# A nanobody interface with a family 4 glycosyltransferase

The target was a glycosyltransferase family 4 protein from Gammaproteobacteria, possibly a single domain of it.

Target sequence: RAVRQQRDVFRILFVGNLYPQKNIICLLEAFARLRKDAPNVQLRIAGALAESGNASRVEETIRRLGLSGSVELLGSLKRRDLSREYAHAHVFVLPSLFEGYGLVNLEAAHFGLPLVLSNTGCAAELSARTRACRVVPIAIAHDRLSHKEVSGRSHTPAEQDVAALHAELSYVMQNYQELMEAGLTM

Starting nanobody, numbered sequentially along the chain: QVQLVESGGGSAQPGGSLRLSCAVSGSIGSIIIVGWFRQAPGKQRELVARIMGFEGFTNYADSVKGRFTISRDNGWNTVYLQSNSLKPEDSAVYYCNVRILNIRSYEFYDYWGQGTQVTVSS

This is the structural model for those sequences.
Amino acid sequence: RAVRQQRDVFRILFVGNLYPQKNIICLLEAFARLRKDAPNVQLRIAGALAESGNASRVEETIRRLGLSGSVELLGSLKRRDLSREYAHAHVFVLPSLFEGYGLVNLEAAHFGLPLVLSNTGCAAELSARTRACRVVPIAIAHDRLSHKEVSGRSHTPAEQDVAALHAELSYVMQNYQELMEAGLTM
Amino acid sequence: QVQLVESGGGSAQPGGSLRLSCAVSGSIGSIIIVGWFRQAPGKQRELVARIMGFEGFTNYADSVKGRFTISRDNGWNTVYLQSNSLKPEDSAVYYCNVRILNIRSYEFYDYWGQGTQVTVSS
């Protein structure tokens, strides 16, 4: 477990290749709202960008929202560097429209991070085990999974999804000490 | 509902100090931001200082940095603005603001006090 820096910058970590189903545009919009309230926040995104077919959309959204100084695209990281990112982050976020099990969520939990996860994969199981896991109702319902629905929702996030993600990140930031302690005892 | 009552305003000489207080009462949900804003005649309301809920996150307008200090008590019942080295340009109505998150509805609510006048003579 690593000592997290509390007073200078609140660090939000996303891990995963930036495919549309990872819903990174929604995260960027929620992060932009958070920065209006809390300018000392940073979003760090670890994962392959060019392979996703989504890179130009992500970079354009960062530019359009004025986030170039506060969002860092780290690319694919080797395990040591990724472990360092987990150790320095304050919260892990994965707002995917769908996931399999979501092993990166378990990695973040292992480092004691508070989690903000969509209601996919192992999120419900983690949320039942710890207060450190917040679940956001973003996932596409199982009976609506299609390339068109995923692409449409990913490219033009629903207002309710952005608002929920913004609110849950704000909640974790407000309750950070309690949630961090809960994550460490899991 | 949430009520905010400012106090501690009044007249000061240039270089003087005032300590503004904001009493927060009512059904208090999750306060995520407390802040002080001010509005001079004919001008827009502007941020003076705020605290986000994560300890250590304070933000000050450039015009007050080094002179004003925002603080709060442990229970968020009272928010303070210690205003030192006052200048005539600091004359304004000062408003306390809290932003509350209802986590069940994902809605943010802003509450404002009625304001307290600060007048710094020339």
């Amino acid at each position: 477990r690593a000592v997290r820096q509390q007073r200078d910058v609140f660090r939000i970590l996303f891990v995963g290749n930036l495919y549309p189903q990872k819903n990174i545009i929604c995260l960027l919009e929620a992060f932009a709202r958070l920065r209006k309230d809390a300018p000392n926040v940073q979003l760090r995104i670890a994962g392959a960008l060019a392979e996703s077919g989504n890179a130009s959309r992500v970079e354009e959204t960062i530019r359009r929202l004025g986030l170039s100084g506060s969002v860092e695209l780290l690319g694919s990281l080797k395990r040591r560097d990724l472990s360092r990112e987990y150790a320095h982050a304050h919260v892990f976020v994965l707002p995917s429209l769908f996931e399999g099990y979501g092993l990166v969520n378990l990695e973040a939990a292992h480092f004691g991070l508070p989690l903000v996860l969509s209601n996919t994969g192992c999120a419900a199981e983690l949320s039942a085990r710890t207060r450190a896991c917040r679940v956001v109702p973003i996932a596409i319902a199982h009976d609506r999974l299609s390339h068109k629905e995923v692409s449409g929702r990913s490219h033009t996030p629903a207002e309710q999804d952005v608002a929920a993600l913004h609110a849950e990140l704000s909640y974790v930031m407000q309750n950070y000490q309690e949630l961090m302690e809960a994550g460490l005892t899991m | 509902q949430v009520q905010l009552v400012e106090s501690g305003g009044g007249s000061a000489q240039p270089g003087g100090s005032l300590r503004l207080s904001c009493a927060v009462s009512g059904s208090i949900g999750s306060i995520i931001i407390v802040g002080w804003f001010r509005q001079a005649p004919g001008k827009q309301r502007e941020l003076v200082a705020r605290i986000m809920g994560f300890e250590g996150f304070t933000n000050y307008a450039d015009s007050v940095k080094g002179r004003f200090t925002i603080s709060r008590d442990n229970g968020w019942n009272t928010v303070y603005l210690q205003s030192n080295s006052l200048k005539p340009e600091d004359s304004a109505v000062y408003y306390c603001n809290v932003r509350i998150l209802n986590i069940r509805s994902y809605e943010f609510y802003d509450y404002w006090g009625q304001g307290t006048q600060v007048t710094v003579s020339s």

All structures and outcomes were computed, and none was confirmed by experiment.

## Aromatic positions in CDR2 and CDR3

The first step, F57W, replaced a CDR2 phenylalanine that lay against target Val9, Phe10 and Met173. In terms of predicted binding, it was an improvement, and it became the current lead. Trp57 left Met173 but kept Val9 and Phe10 and reached target Arg7, Asp8 and Asn40, suggesting that the broader indole covered these loops more fully.

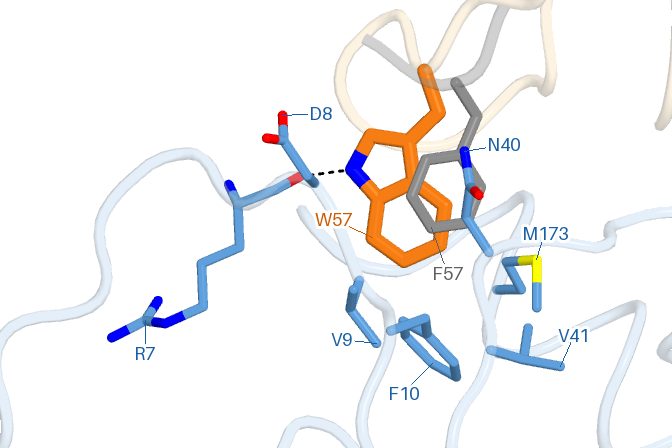
F57W beside target Arg7, Asp8, Val9, Phe10, Asn40 and Met173, with the old side chain in gray, the new in orange and the target in blue. Here and below, any dashes link polar atoms that lie close in one sampled model; a bond that most other predictions lack is treated as absent in the text.

F108H altered a CDR3 ring resting on target His166, Ala167 and Ser170. Compared with the current lead, it was predicted to reduce affinity sharply. The complex could not be modelled reliably, so any explanation is tentative, but a smaller, polar ring may have covered this helical surface poorly.

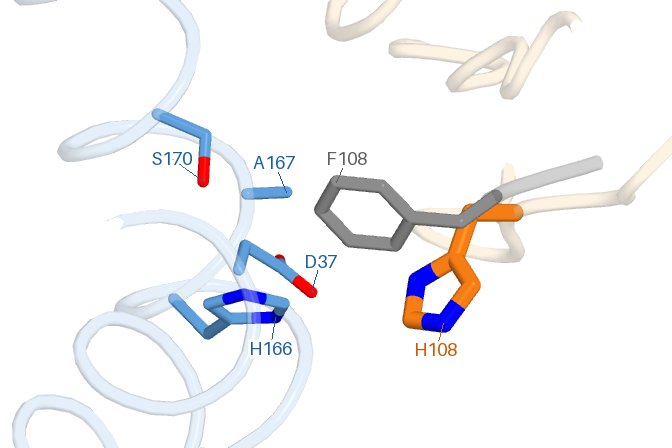
F108H with target His166, Ala167 and Ser170.

F54I removed a CDR2 ring that touched target Phe10, Met173 and Tyr176. According to the prediction, it made the binder no better or worse at holding the target, and it was not retained. Ile54 formed a backbone-to-backbone hydrogen bond with target Gln174, and binder Thr58 bonded to target Asn40, while Trp57 lost part of its packing. These changes may have cancelled out.

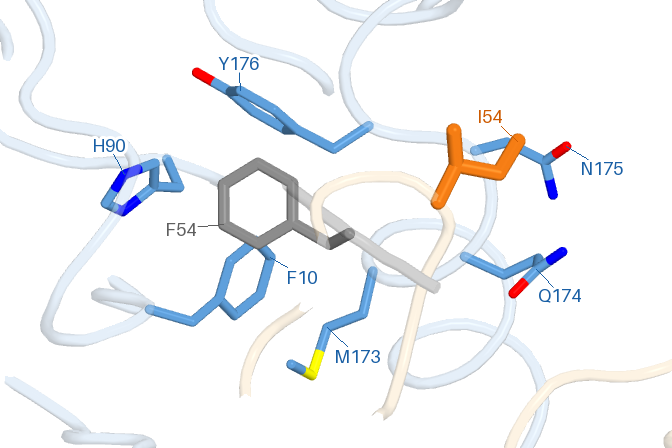
F54I near target Phe10, Met173, Gln174 and Tyr176.

## CDR3 against the target's helices

R99K exchanged the arginine that formed a salt bridge with target Asp37. For modelled binding, this was neither a gain nor a loss, and Arg99 stayed. Lysine kept the bridge, so the positive charge probably mattered more than the group carrying it.

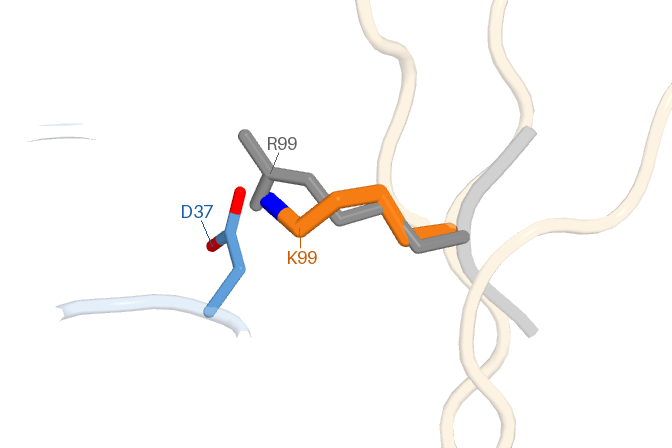
R99K opposite target Asp37.

F108I returned to the ring covering target His166, Ala167 and Ser170. It was predicted to weaken affinity greatly relative to the current lead, and again no dependable pose emerged. Since neither histidine nor isoleucine could substitute, the site seemed to need a side chain that was both flat and nonpolar.

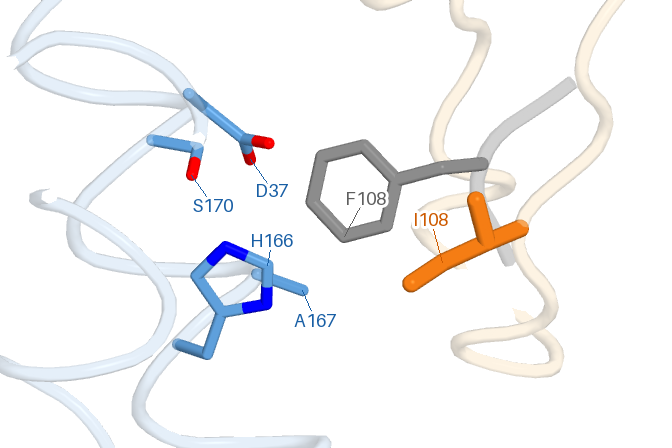
F108I with target His166, Ala167 and Ser170.

I103V shortened a side chain that sat against target Ala167, Glu168 and Tyr171. The prediction made the binder far worse at holding the target. Val103 touched only Tyr171, which suggested that the missing methyl group had been needed for a close fit to the helix.

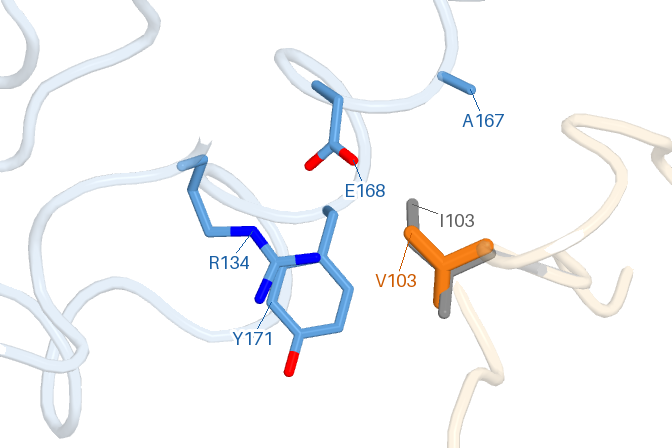
I103V beside target Ala167, Glu168 and Tyr171.

Y106M replaced a tyrosine that contacted target Pro137, Ala164, Ala167 and Glu168 and hydrogen-bonded to the glutamate. In computed binding, it was a large setback from the current lead. No trustworthy pose was obtained, although methionine's lack of both ring and hydroxyl offered a plausible cause.

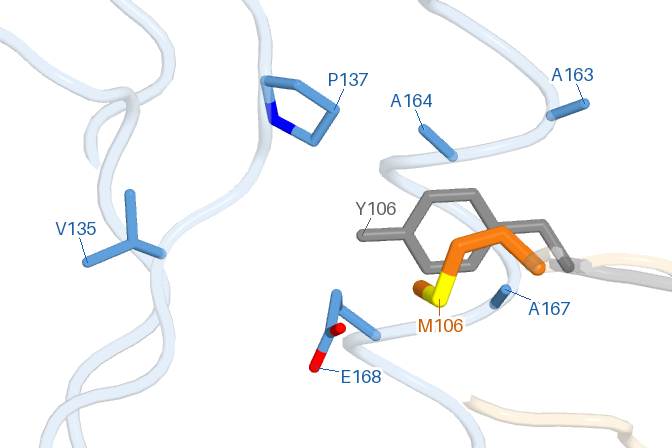
Y106M among target Pro137, Ala164, Ala167 and Glu168.

## Position 55 and the surrounding loops

E55W changed a CDR2 glutamate that only grazed target Gln6, Tyr176 and Gln177. The mutation was predicted to enhance affinity, and F57W + E55W became the current lead. Trp55 packed against target Arg7, Phe10, His90, Met173 and Tyr176 and hydrogen-bonded to the Met173 backbone, while binder Phe54 gained packing and a backbone bond with target Gln174. The indole apparently filled a largely hydrophobic site that glutamate had left unused.

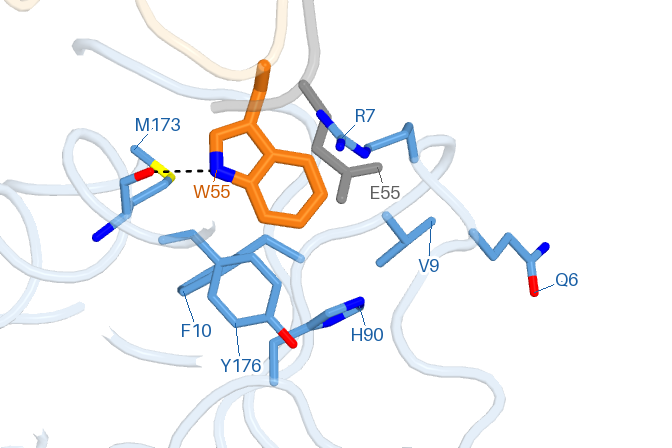
E55W among target Arg7, Phe10, His90, Met173 and Tyr176.

I32L, in CDR1, reshaped a side chain leaning on target Gln174. According to the prediction, the binder held the target about as well as before, and the current lead was unchanged. Leu32 made the same contact, so the branching pattern seemed unimportant here.

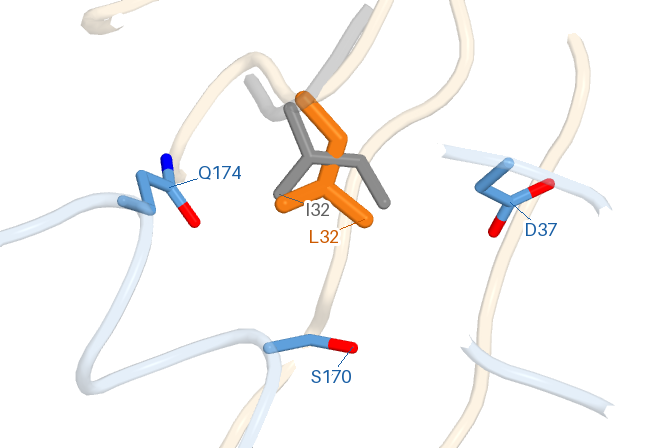
I32L next to target Gln174.

Y106Q revisited the CDR3 tyrosine that spanned target Pro137, Ala164, Ala167 and Glu168. In terms of predicted binding, it fell behind the current lead. Gln106 kept the alanine contacts but lost Pro137 and Glu168, including the hydrogen bond. Together with Y106M, this implied that a flexible chain, polar or not, could not replace a rigid ring carrying a hydroxyl.

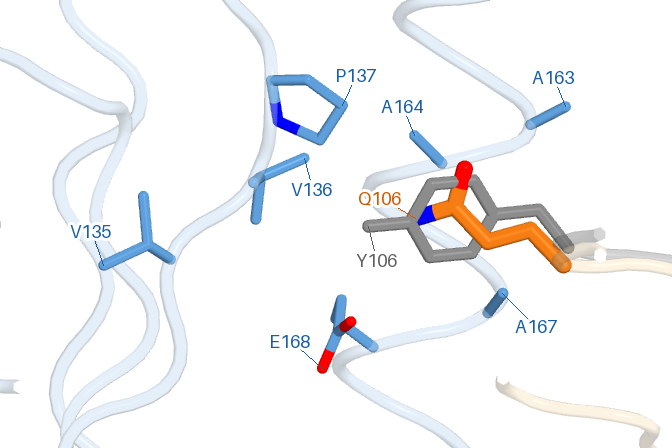
Y106Q among target Pro137, Ala164, Ala167 and Glu168.

W55I removed the indole lodged among target Arg7, Phe10, His90, Met173 and Tyr176. Compared with the current lead, it was expected to reduce affinity. Ile55 merely brushed Phe10, and binder Phe54 lost its backbone bond to target Gln174. Hydrophobicity without the indole's reach was apparently insufficient.

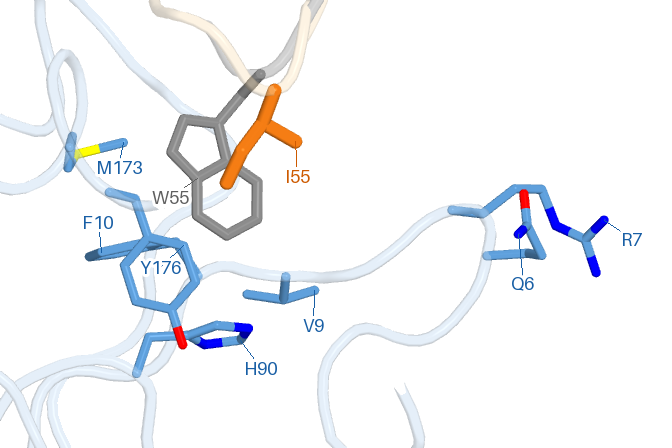
W55I near target Arg7, Phe10, His90, Met173 and Tyr176.

W55Q put an amide in place of the same tryptophan, which had also bonded to the target Met173 backbone. The model made the binder worse at holding the target. Gln55 touched target Tyr176 and hydrogen-bonded to Gln177, but left the rest of the site vacant. Glutamate, isoleucine and glutamine thus all trailed tryptophan, probably because none offered its broad surface.

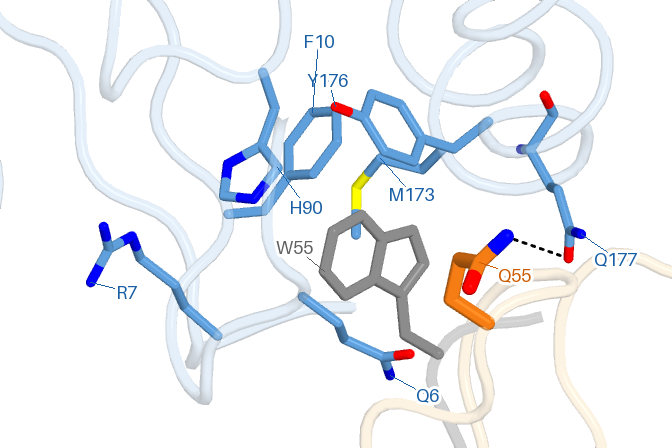
W55Q with target Phe10, Met173, Tyr176 and Gln177.

## The surface around target Tyr171 and Gln174

I103W enlarged the CDR3 residue that met target Ala167, Glu168 and Tyr171. For predicted binding, it was a major loss against the current lead. Like valine, tryptophan retained only Tyr171. With both a smaller and a larger residue disfavored, the position seemed to depend on isoleucine's particular shape.

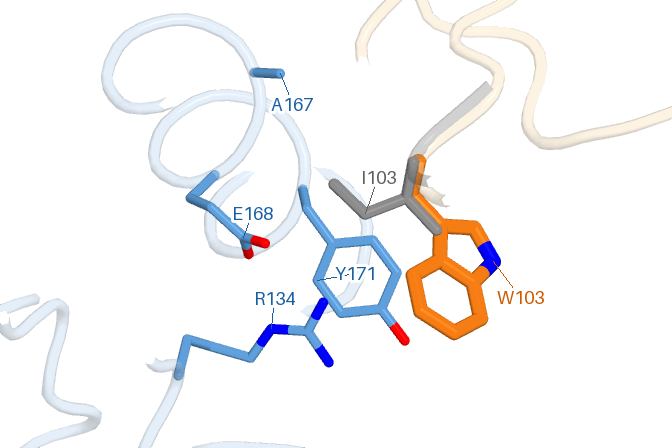
I103W beside target Ala167, Glu168 and Tyr171.

I31N altered a CDR1 residue whose backbone hydrogen-bonded to target Gln174. It was predicted to lower affinity relative to the current lead. Asn31 packed against Gln174 and bonded to its backbone, but binder Ile32 and Ile33 lost their contacts with target Gln174 and Asp37, respectively, and Phe54 lost its backbone bond. The new interaction may have come at the cost of displacing its neighbors.

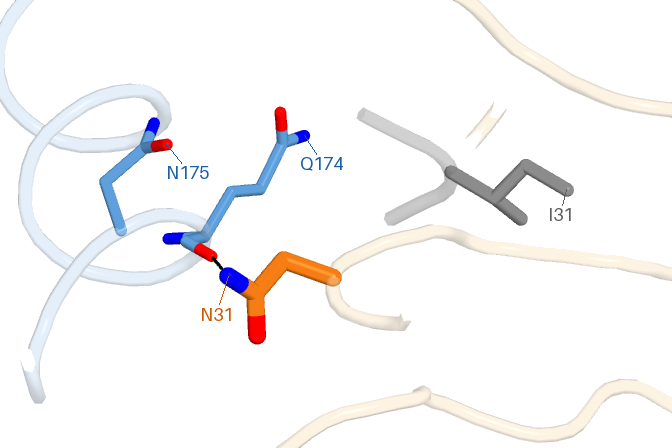
I31N near target Gln174 and Asn175, with the earlier binder superimposed on the new pose.

G53K added a side chain to a CDR2 glycine that scarcely met target Gln174. According to the prediction, it made the binder better at holding the target, and it joined the current lead. Lys53 also made little contact. Binder Met52 regained target Met173, while Ile31 lost its hydrogen bond and each CDR2 tryptophan shed a little packing. The contacts did not explain the gain.

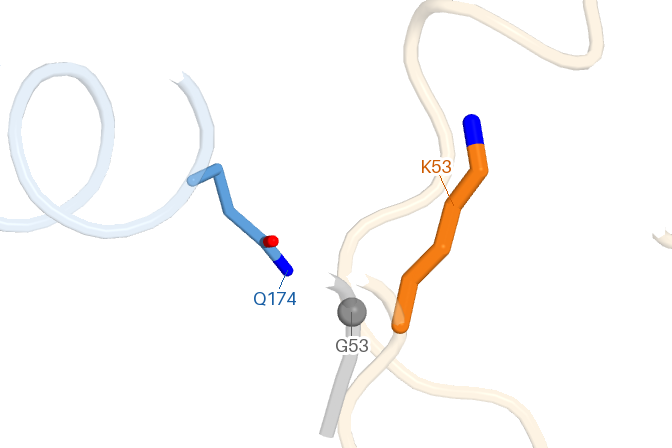
G53K near target Gln174.

## What the target asks of a binder

The best design carried F57W + E55W + G53K. Its interface was modelled with confidence, and it was predicted to bind far better than the starting nanobody.

Final sequence: QVQLVESGGGSAQPGGSLRLSCAVSGSIGSIIIVGWFRQAPGKQRELVARIMKFWGWTNYADSVKGRFTISRDNGWNTVYLQSNSLKPEDSAVYYCNVRILNIRSYEFYDYWGQGTQVTVSS

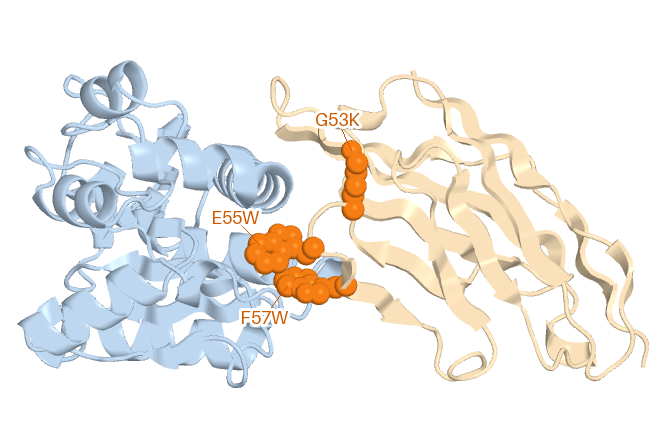
The final complex, with the target in pale blue, the binder in pale orange and the side chains that differ from the start as orange spheres.

In CDR2, the predictions favored large aromatic surfaces: Trp55 against target Phe10, Met173 and Tyr176, and Trp57 along the target loop from Arg7 to Val9. They also preferred lysine to glycine at position 53, for unclear reasons. Opposite target Asp37, either arginine or lysine served at position 99, while positions 32 and 54 tolerated the hydrophobic exchanges tried.

In CDR3, the predictions favored keeping the close fit around target Ala167, with Ile103 for its shape, Tyr106 for its ring and hydrogen bond to target Glu168, and Phe108 for its flat, nonpolar face. The changes to avoid were resizing Ile103, replacing Tyr106 or Phe108, shrinking Trp55 and placing asparagine at position 31.